# Fitting a helical minibinder to an alpha/beta hydrolase

The site on this alpha/beta hydrolase from Betaproteobacteria poses a problem of mixed chemistry. Its helices present arginines and glutamates around a leucine, while nearby loops carry aromatic rings among small polar groups. A binder has to cover the nonpolar surface without leaving charged groups stripped of water and short of partners.

Target sequence: MSRPDALTALRGGSALMVLLPGALMKPQHMVDAGMFDAVEQRHLDLDLMAVDLQALGGCNRQALQVLRDDVLAPERARYAQIWLAGISRGGQLALSCLAEETAPVDGVCLLAPYPGSRLTINAIRRAGGLDTWVPDATELEDPEFRLWRWLKQPVLEMPLFVGYGAQDRFADSMHTLIERLPMAQRVEVEGGHDWAAWMPLWSQFLDVGHFGRQS

The starting design, a 63-residue minibinder, meets the site with two helices: MITLTLPLEDFFDLRDSLEAAADYAKENGLDKAIYRALVNMHNKAEDVLWATSPDAEERTVEF

Backbone model:
Amino acid sequence: MSRPDALTALRGGSALMVLLPGALMKPQHMVDAGMFDAVEQRHLDLDLMAVDLQALGGCNRQALQVLRDDVLAPERARYAQIWLAGISRGGQLALSCLAEETAPVDGVCLLAPYPGSRLTINAIRRAGGLDTWVPDATELEDPEFRLWRWLKQPVLEMPLFVGYGAQDRFADSMHTLIERLPMAQRVEVEGGHDWAAWMPLWSQFLDVGHFGRQS
Amino acid sequence: MITLTLPLEDFFDLRDSLEAAADYAKENGLDKAIYRALVNMHNKAEDVLWATSPDAEERTVEF
Repeated sequence: MSRPDALTALRGGSALMVLLPGALMKPQHMVDAGMFDAVEQRHLDLDLMAVDLQALGGCNRQALQVLRDDVLAPERARYAQIWLAGISRGGQLALSCLAEETAPVDGVCLLAPYPGSRLTINAIRRAGGLDTWVPDATELEDPEFRLWRWLKQPVLEMPLFVGYGAQDRFADSMHTLIERLPMAQRVEVEGGHDWAAWMPLWSQFLDVGHFGRQS
Repeated sequence: MITLTLPLEDFFDLRDSLEAAADYAKENGLDKAIYRALVNMHNKAEDVLWATSPDAEERTVEF
């Protein structure tokens, strides 16, 4: 599949935001929740492209390759800035992109990011924790383990926003990831692992001031 | 394609059982194909659990 299905709002913006849905989430769900309208209502100088990469595989290997080669690379000459925003599993994919390449985008917004499977977390714990763990060659074939290797000493050259709901059933799991990103702007709102939390978080992100306004 | 629909509590049990089986396979050096299949199945179940609010009564996974 050379390019996945995408929903766009192209308004001649100088920046592009690539939106990454979570598992079983379609780009249309992001539109229906109001993510596109929130940008339009603020008159931001920002184009949107929501792409469904979650159908490509369980370990993110193919999704990460498609994101880099078929989504980001074609747009780099067209925009002064390219940003990623990801929800849950889409947030993990955005972080994996940062782990694989120096400065692949100009900023990242994570909403309720998925930290990885319990298998990955347990393997690291059994090795004595993240600081002690040294991944083997088999583990390094998996982008999820490569993400956690990067989290040992994360280096970021761009803004990172991380938001989550205070009543998210997975909050404890997400905190194991979020604690490794001390440079991130961290925001907590009321709500669970659903749109009741994610839309207020998106709105707060858009209001940070990273993007210009269109007339 | 085969789909499996379970109540949420049984779906958590499915995910946990696949985790235990995959860990056992890795720790005891079982065939890599078996280990990879268990990991793949576990990850599919995990995606379903993380995709929606826990308030849903049932979850469905596609194999």

Every structure and outcome here is a computed prediction, and none comes from an experiment. Each mutant is built on the best design so far, the incumbent, and compared with it. Mutations always refer to the binder.

## 1. F12Y and D47G

This pair comes out about level with the starting design in the prediction and is not kept. On helix 1, F12 only grazes target R169, and tyrosine finds no lasting partner. On helix 2, glycine gives up the salt bridge from D47 to target R89. That bridge may be worth little, or new ones to target D136 and E141 may compensate.

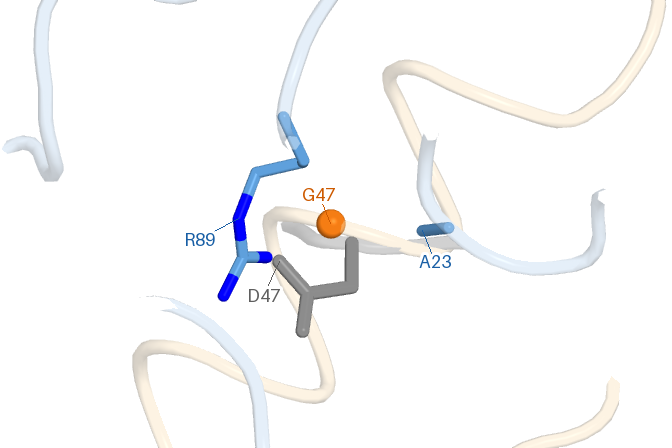
D47G is shown beside target A23 and R89, with the old side chain in gray, the new in orange and target residues in blue. Throughout, dashed lines are the polar contacts of just the one model drawn; the text follows the consensus of the predictions, so the two can differ.

## 2. E46D and W50A

Together, E46D and W50A give a predicted loss. In the incumbent's helix 2, E46 hydrogen-bonds to target Y114, and W50 nestles among target Y114, P115, F170, M174 and H193. The mutant cannot be placed reliably on the target. Removing the large indole ring is a plausible cause, though the shorter acid may contribute.

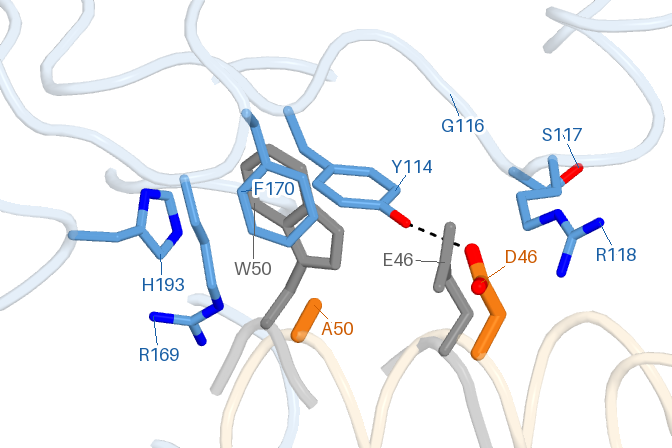
W50A and E46D are shown with target residues including Y114, F170 and H193.

## 3. E19F and E27Q

The prediction is essentially unchanged by E19F and E27Q, so the incumbent stays. These helix 1 glutamates form salt bridges with target R118 and R126, respectively. F19 still lies against target R118, L119 and N122, and Q27 against R126, suggesting that close packing can make up for these charge pairs.

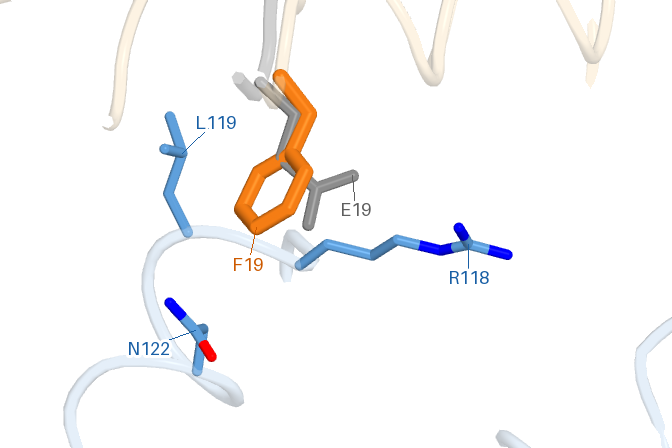
E19F is shown with target R118, L119 and N122.

## 4. D47F and W50V

The mutant carrying D47F and W50V comes out behind in the prediction. It removes both the acid paired with target R89 and the ring lying against target Y114 and F170, and no dependable binding mode emerges. Valine is probably too small to stand in for tryptophan, but its effect cannot be separated from that of F47.

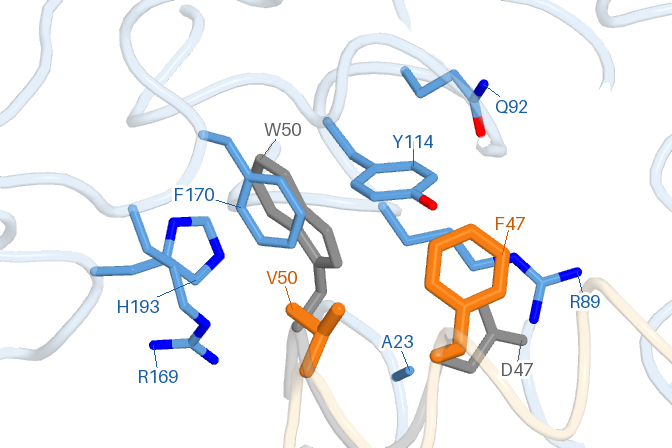
W50V and D47F are shown with target residues including R89, Y114 and F170.

## 5. R15F

R15F brings a large predicted gain and becomes the incumbent. On helix 1, R15 holds its positive charge close to that of target R118. Phenylalanine keeps the contact, probably relieving repulsion while offering a flat aromatic face that suits arginine. Elsewhere, hydrogen bonds appear from binder D23 to target N122 and from binder E46 to target S117.

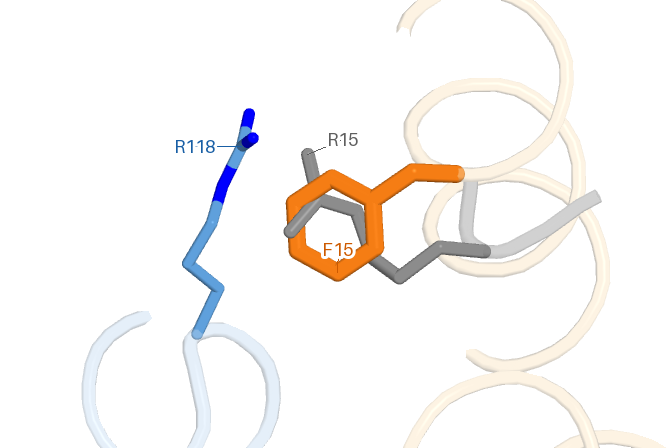
R15F is shown beside target R118.

## 6. A22Q

With A22Q, the design falls far behind in the prediction. The methyl group of A22, on helix 1, rests against target L119, whereas the mutant has no trustworthy placement. The likely explanation is that a longer, polar side chain does not fit this close nonpolar contact.

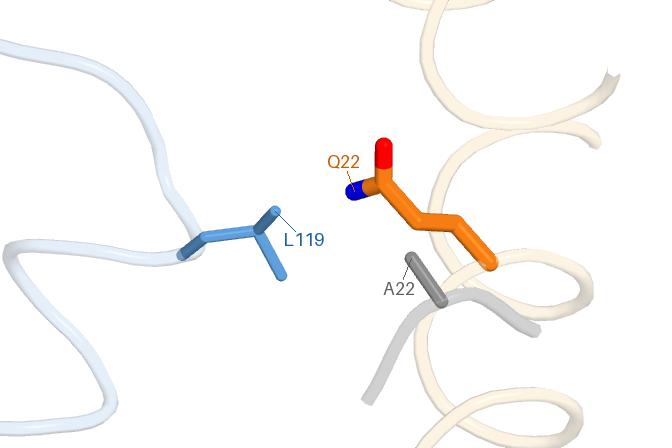
A22Q is shown beside target L119.

## 7. E19L and A51L

A large predicted loss follows from E19L and A51L. L19 retains contact with target L119 but loses the glutamate's links to R118 and N122. At the end of helix 2, binder position 51 trades target L24 for F170. The binder shifts, breaking the salt bridges from its D16 and E27 to target R118 and R126. Since mutant 3 tolerates a nonpolar residue at 19, bulk at 51 is the likelier cause.

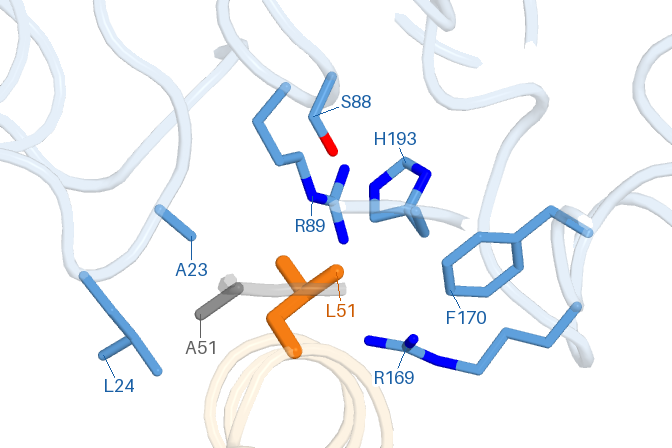
A51L is shown with target residues including A23, L24 and F170.

## 8. D23E and E46K

Combining D23E with E46K puts the design far behind in the prediction. In the incumbent, D23 on helix 1 engages target N122 and R126, while E46 hydrogen-bonds to target Y114, S117 and the backbone of R118. The mutant's position on the target is uncertain. Lysine cannot accept hydrogen bonds as glutamate does and brings positive charge near target R118, making it the more drastic change, though neither is tested alone.

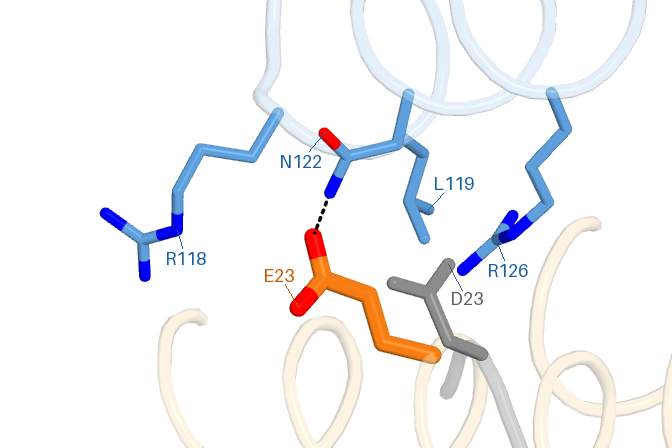
D23E is shown with target R118, L119, N122 and R126.

## 9. D23S and W50Q

D23S with W50Q yields a predicted loss. Serine replaces the salt bridge to target R126 with a hydrogen bond. Glutamine still touches target Y114 and F170 and hydrogen-bonds to S88 and the R89 backbone, but it leaves P115, M174 and H193, and the binder moves. The new polar bonds apparently do not repay the lost ring packing and charge pairing.

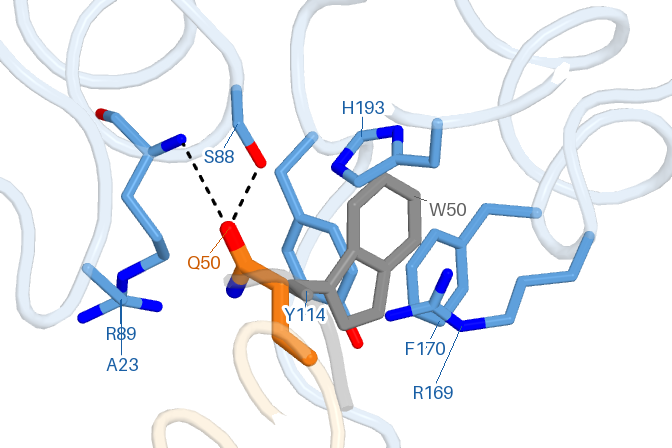
W50Q is shown with target residues including S88, R89, Y114 and F170.

## 10. F12K and D47M

F12K and D47M come out far ahead in the prediction, and both are carried forward. K12 has no settled target partner. M47 gives up the salt bridge to target R89 but lies along A23, R89 and Y114, while binder W50, T52 and P54 gain contacts with target R169. A flexible nonpolar chain may fill this space better than a short acid, although the gain belongs to the pair.

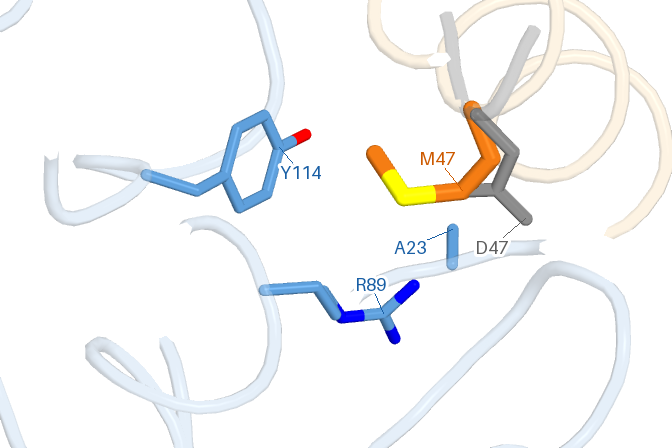
D47M is shown with target A23, R89 and Y114.

## 11. K26E

K26E alone produces a large predicted loss. On helix 1, K26 forms a salt bridge with target E139. Glutamate pairs instead with target R126, which binder D23 already serves. The reversal probably sacrifices a useful attraction and adds negative charge near an acidic part of the target.

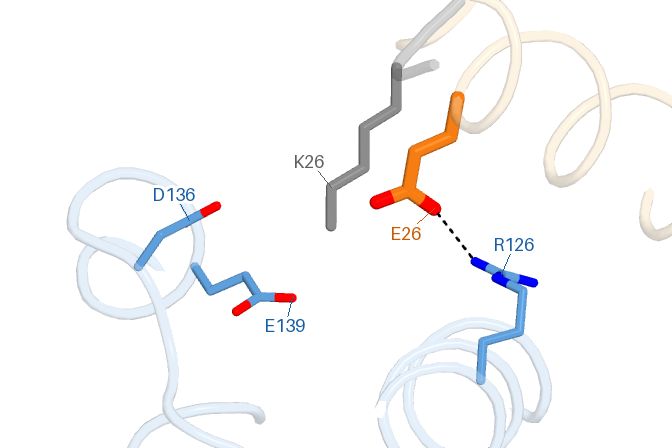
K26E is shown with target R126, D136 and E139.

## 12. W50H

The W50H mutant trails the incumbent in the prediction. Histidine stays against target Y114, F170 and H193 and hydrogen-bonds to S88 and H193, but no longer reaches P115 or M174. This single mutation suggests that tryptophan's broad nonpolar surface is worth more here than added polar bonds.

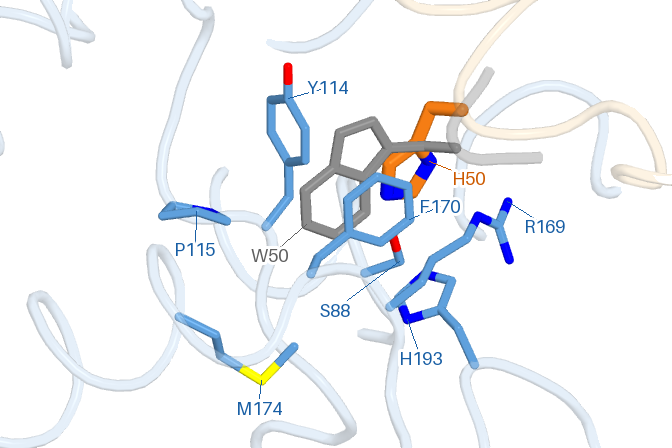
W50H is shown with target residues including S88, P115, M174 and H193.

## 13. D23E and D31P

D23E and D31P deliver a predicted gain, making this mutant the incumbent. The longer acid keeps the salt bridge to target R126 while reaching L119 and hydrogen-bonding to N122. Binder position 31 lies in a loop and has no persistent target contact before or after, though proline could stiffen that loop. Either mutation may help, and the result points to E46K as the trouble in mutant 8.

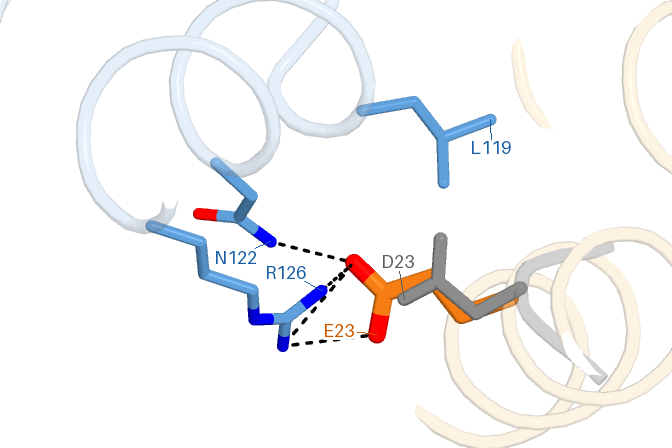
D23E is shown with target L119, N122 and R126.

## 14. E23K and K26Y

The prediction places E23K with K26Y far behind. The incumbent's E23 and K26 complement target R126 and E139, and the mutant finds no convincing arrangement. Lysine would face a like charge and tyrosine cannot replace a salt bridge, so both mutations may do harm.

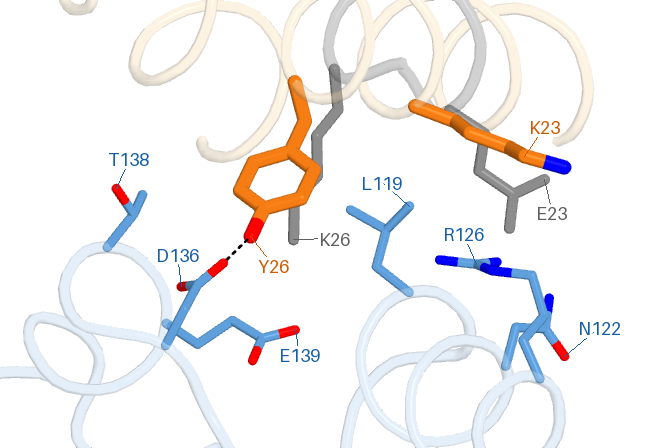
E23K and K26Y are shown with target residues including N122, R126 and E139.

## 15. F15R and L49V

For F15R with L49V, the result is a large predicted loss. Arginine again sits close to the positive charge of target R118. On helix 2, V49 preserves the backbone hydrogen bond that L49 makes to target R169. Read alongside mutant 5, this implicates renewed repulsion, although valine also suits a helix less well than leucine.

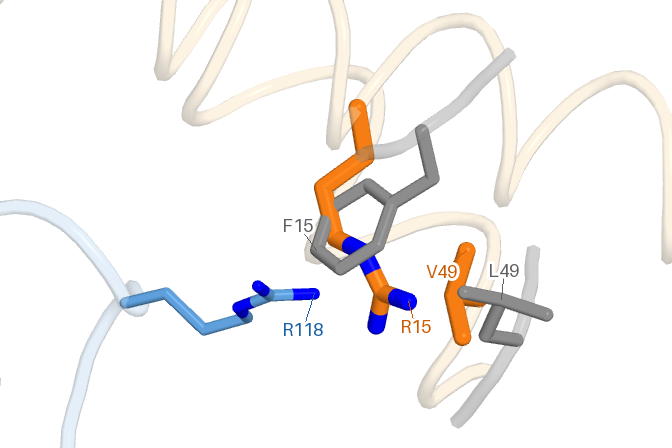
L49V and F15R are shown with target R118.

## 16. F15Q and E27A

F15Q and E27A leave the design far behind in the prediction. Glutamine still contacts target R118, while alanine gives up only a glancing contact with target R126. Binder E23 also loses its hydrogen bond to target N122. E27A may contribute, but the result suggests that the ring at binder position 15 offers something beyond neutrality.

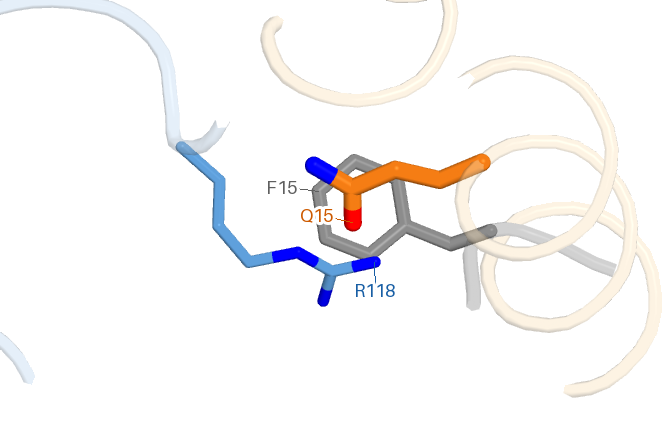
F15Q is shown beside target R118.

## 17. E19Q and K26Q

Introducing E19Q and K26Q causes a large predicted loss. Q19 remains against target R118 and L119 without the salt bridge to R118 or the hydrogen bond to N122, and Q26 lets go of target E139. Given mutants 3 and 11, the missing lysine may matter more, though this pair does not isolate it.

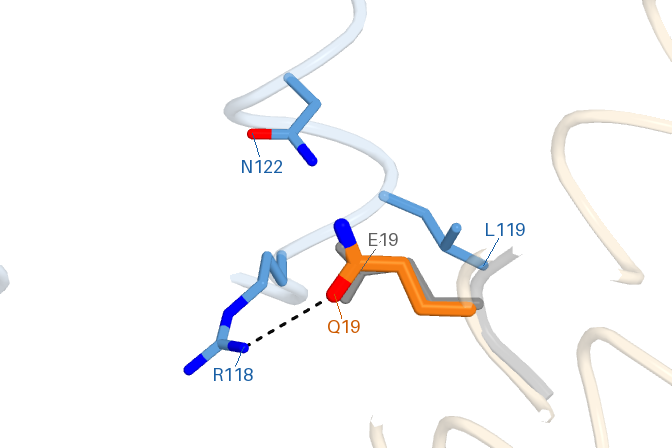
E19Q is shown with target R118, L119 and N122.

## The resulting design

The best design overall is mutant 13, which carries F12K, R15F, D23E, D31P and D47M. It comes out far ahead of the start in the prediction, with a confidently modelled interface.

Final sequence: MITLTLPLEDFKDLFDSLEAAAEYAKENGLPKAIYRALVNMHNKAEMVLWATSPDAEERTVEF

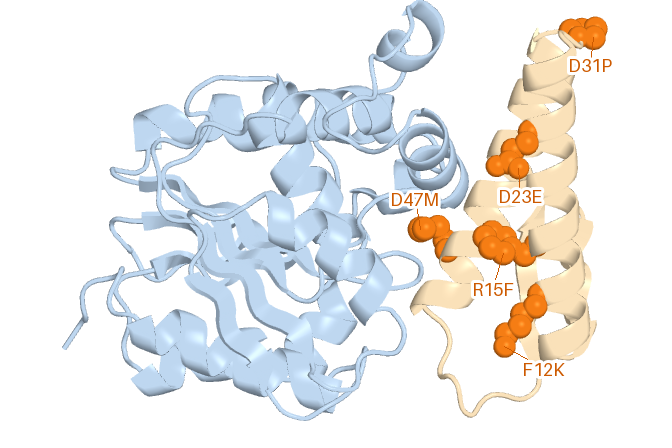
The final complex is shown with the target in pale blue, the binder in pale orange and the side chains that differ from the start as orange spheres.

## What this target wants from a binder

On helix 1, the predictions favor an aromatic ring at position 15 against target R118, a small residue at 22 against target L119, and a positive charge at 26 for target E139. They also favor an acid at 23 for target R126, with glutamate reaching further than aspartate. The charges at binder positions 19 and 27 appear negotiable if packing is preserved.

On helix 2, the predictions favor tryptophan at 50, spanning target Y114, P115, F170, M174 and H193. Evidence from paired mutations, which is less certain, supports glutamate at 46 for hydrogen bonding around target Y114, methionine at 47 along target A23 and R89, and a small residue at 51.

The changes to avoid, as modelled, are positive charge at binder position 15 and probably at 23 and 46, an acid at 26, bulk at 22 and probably at 51, and smaller replacements for W50, even those that add hydrogen bonds.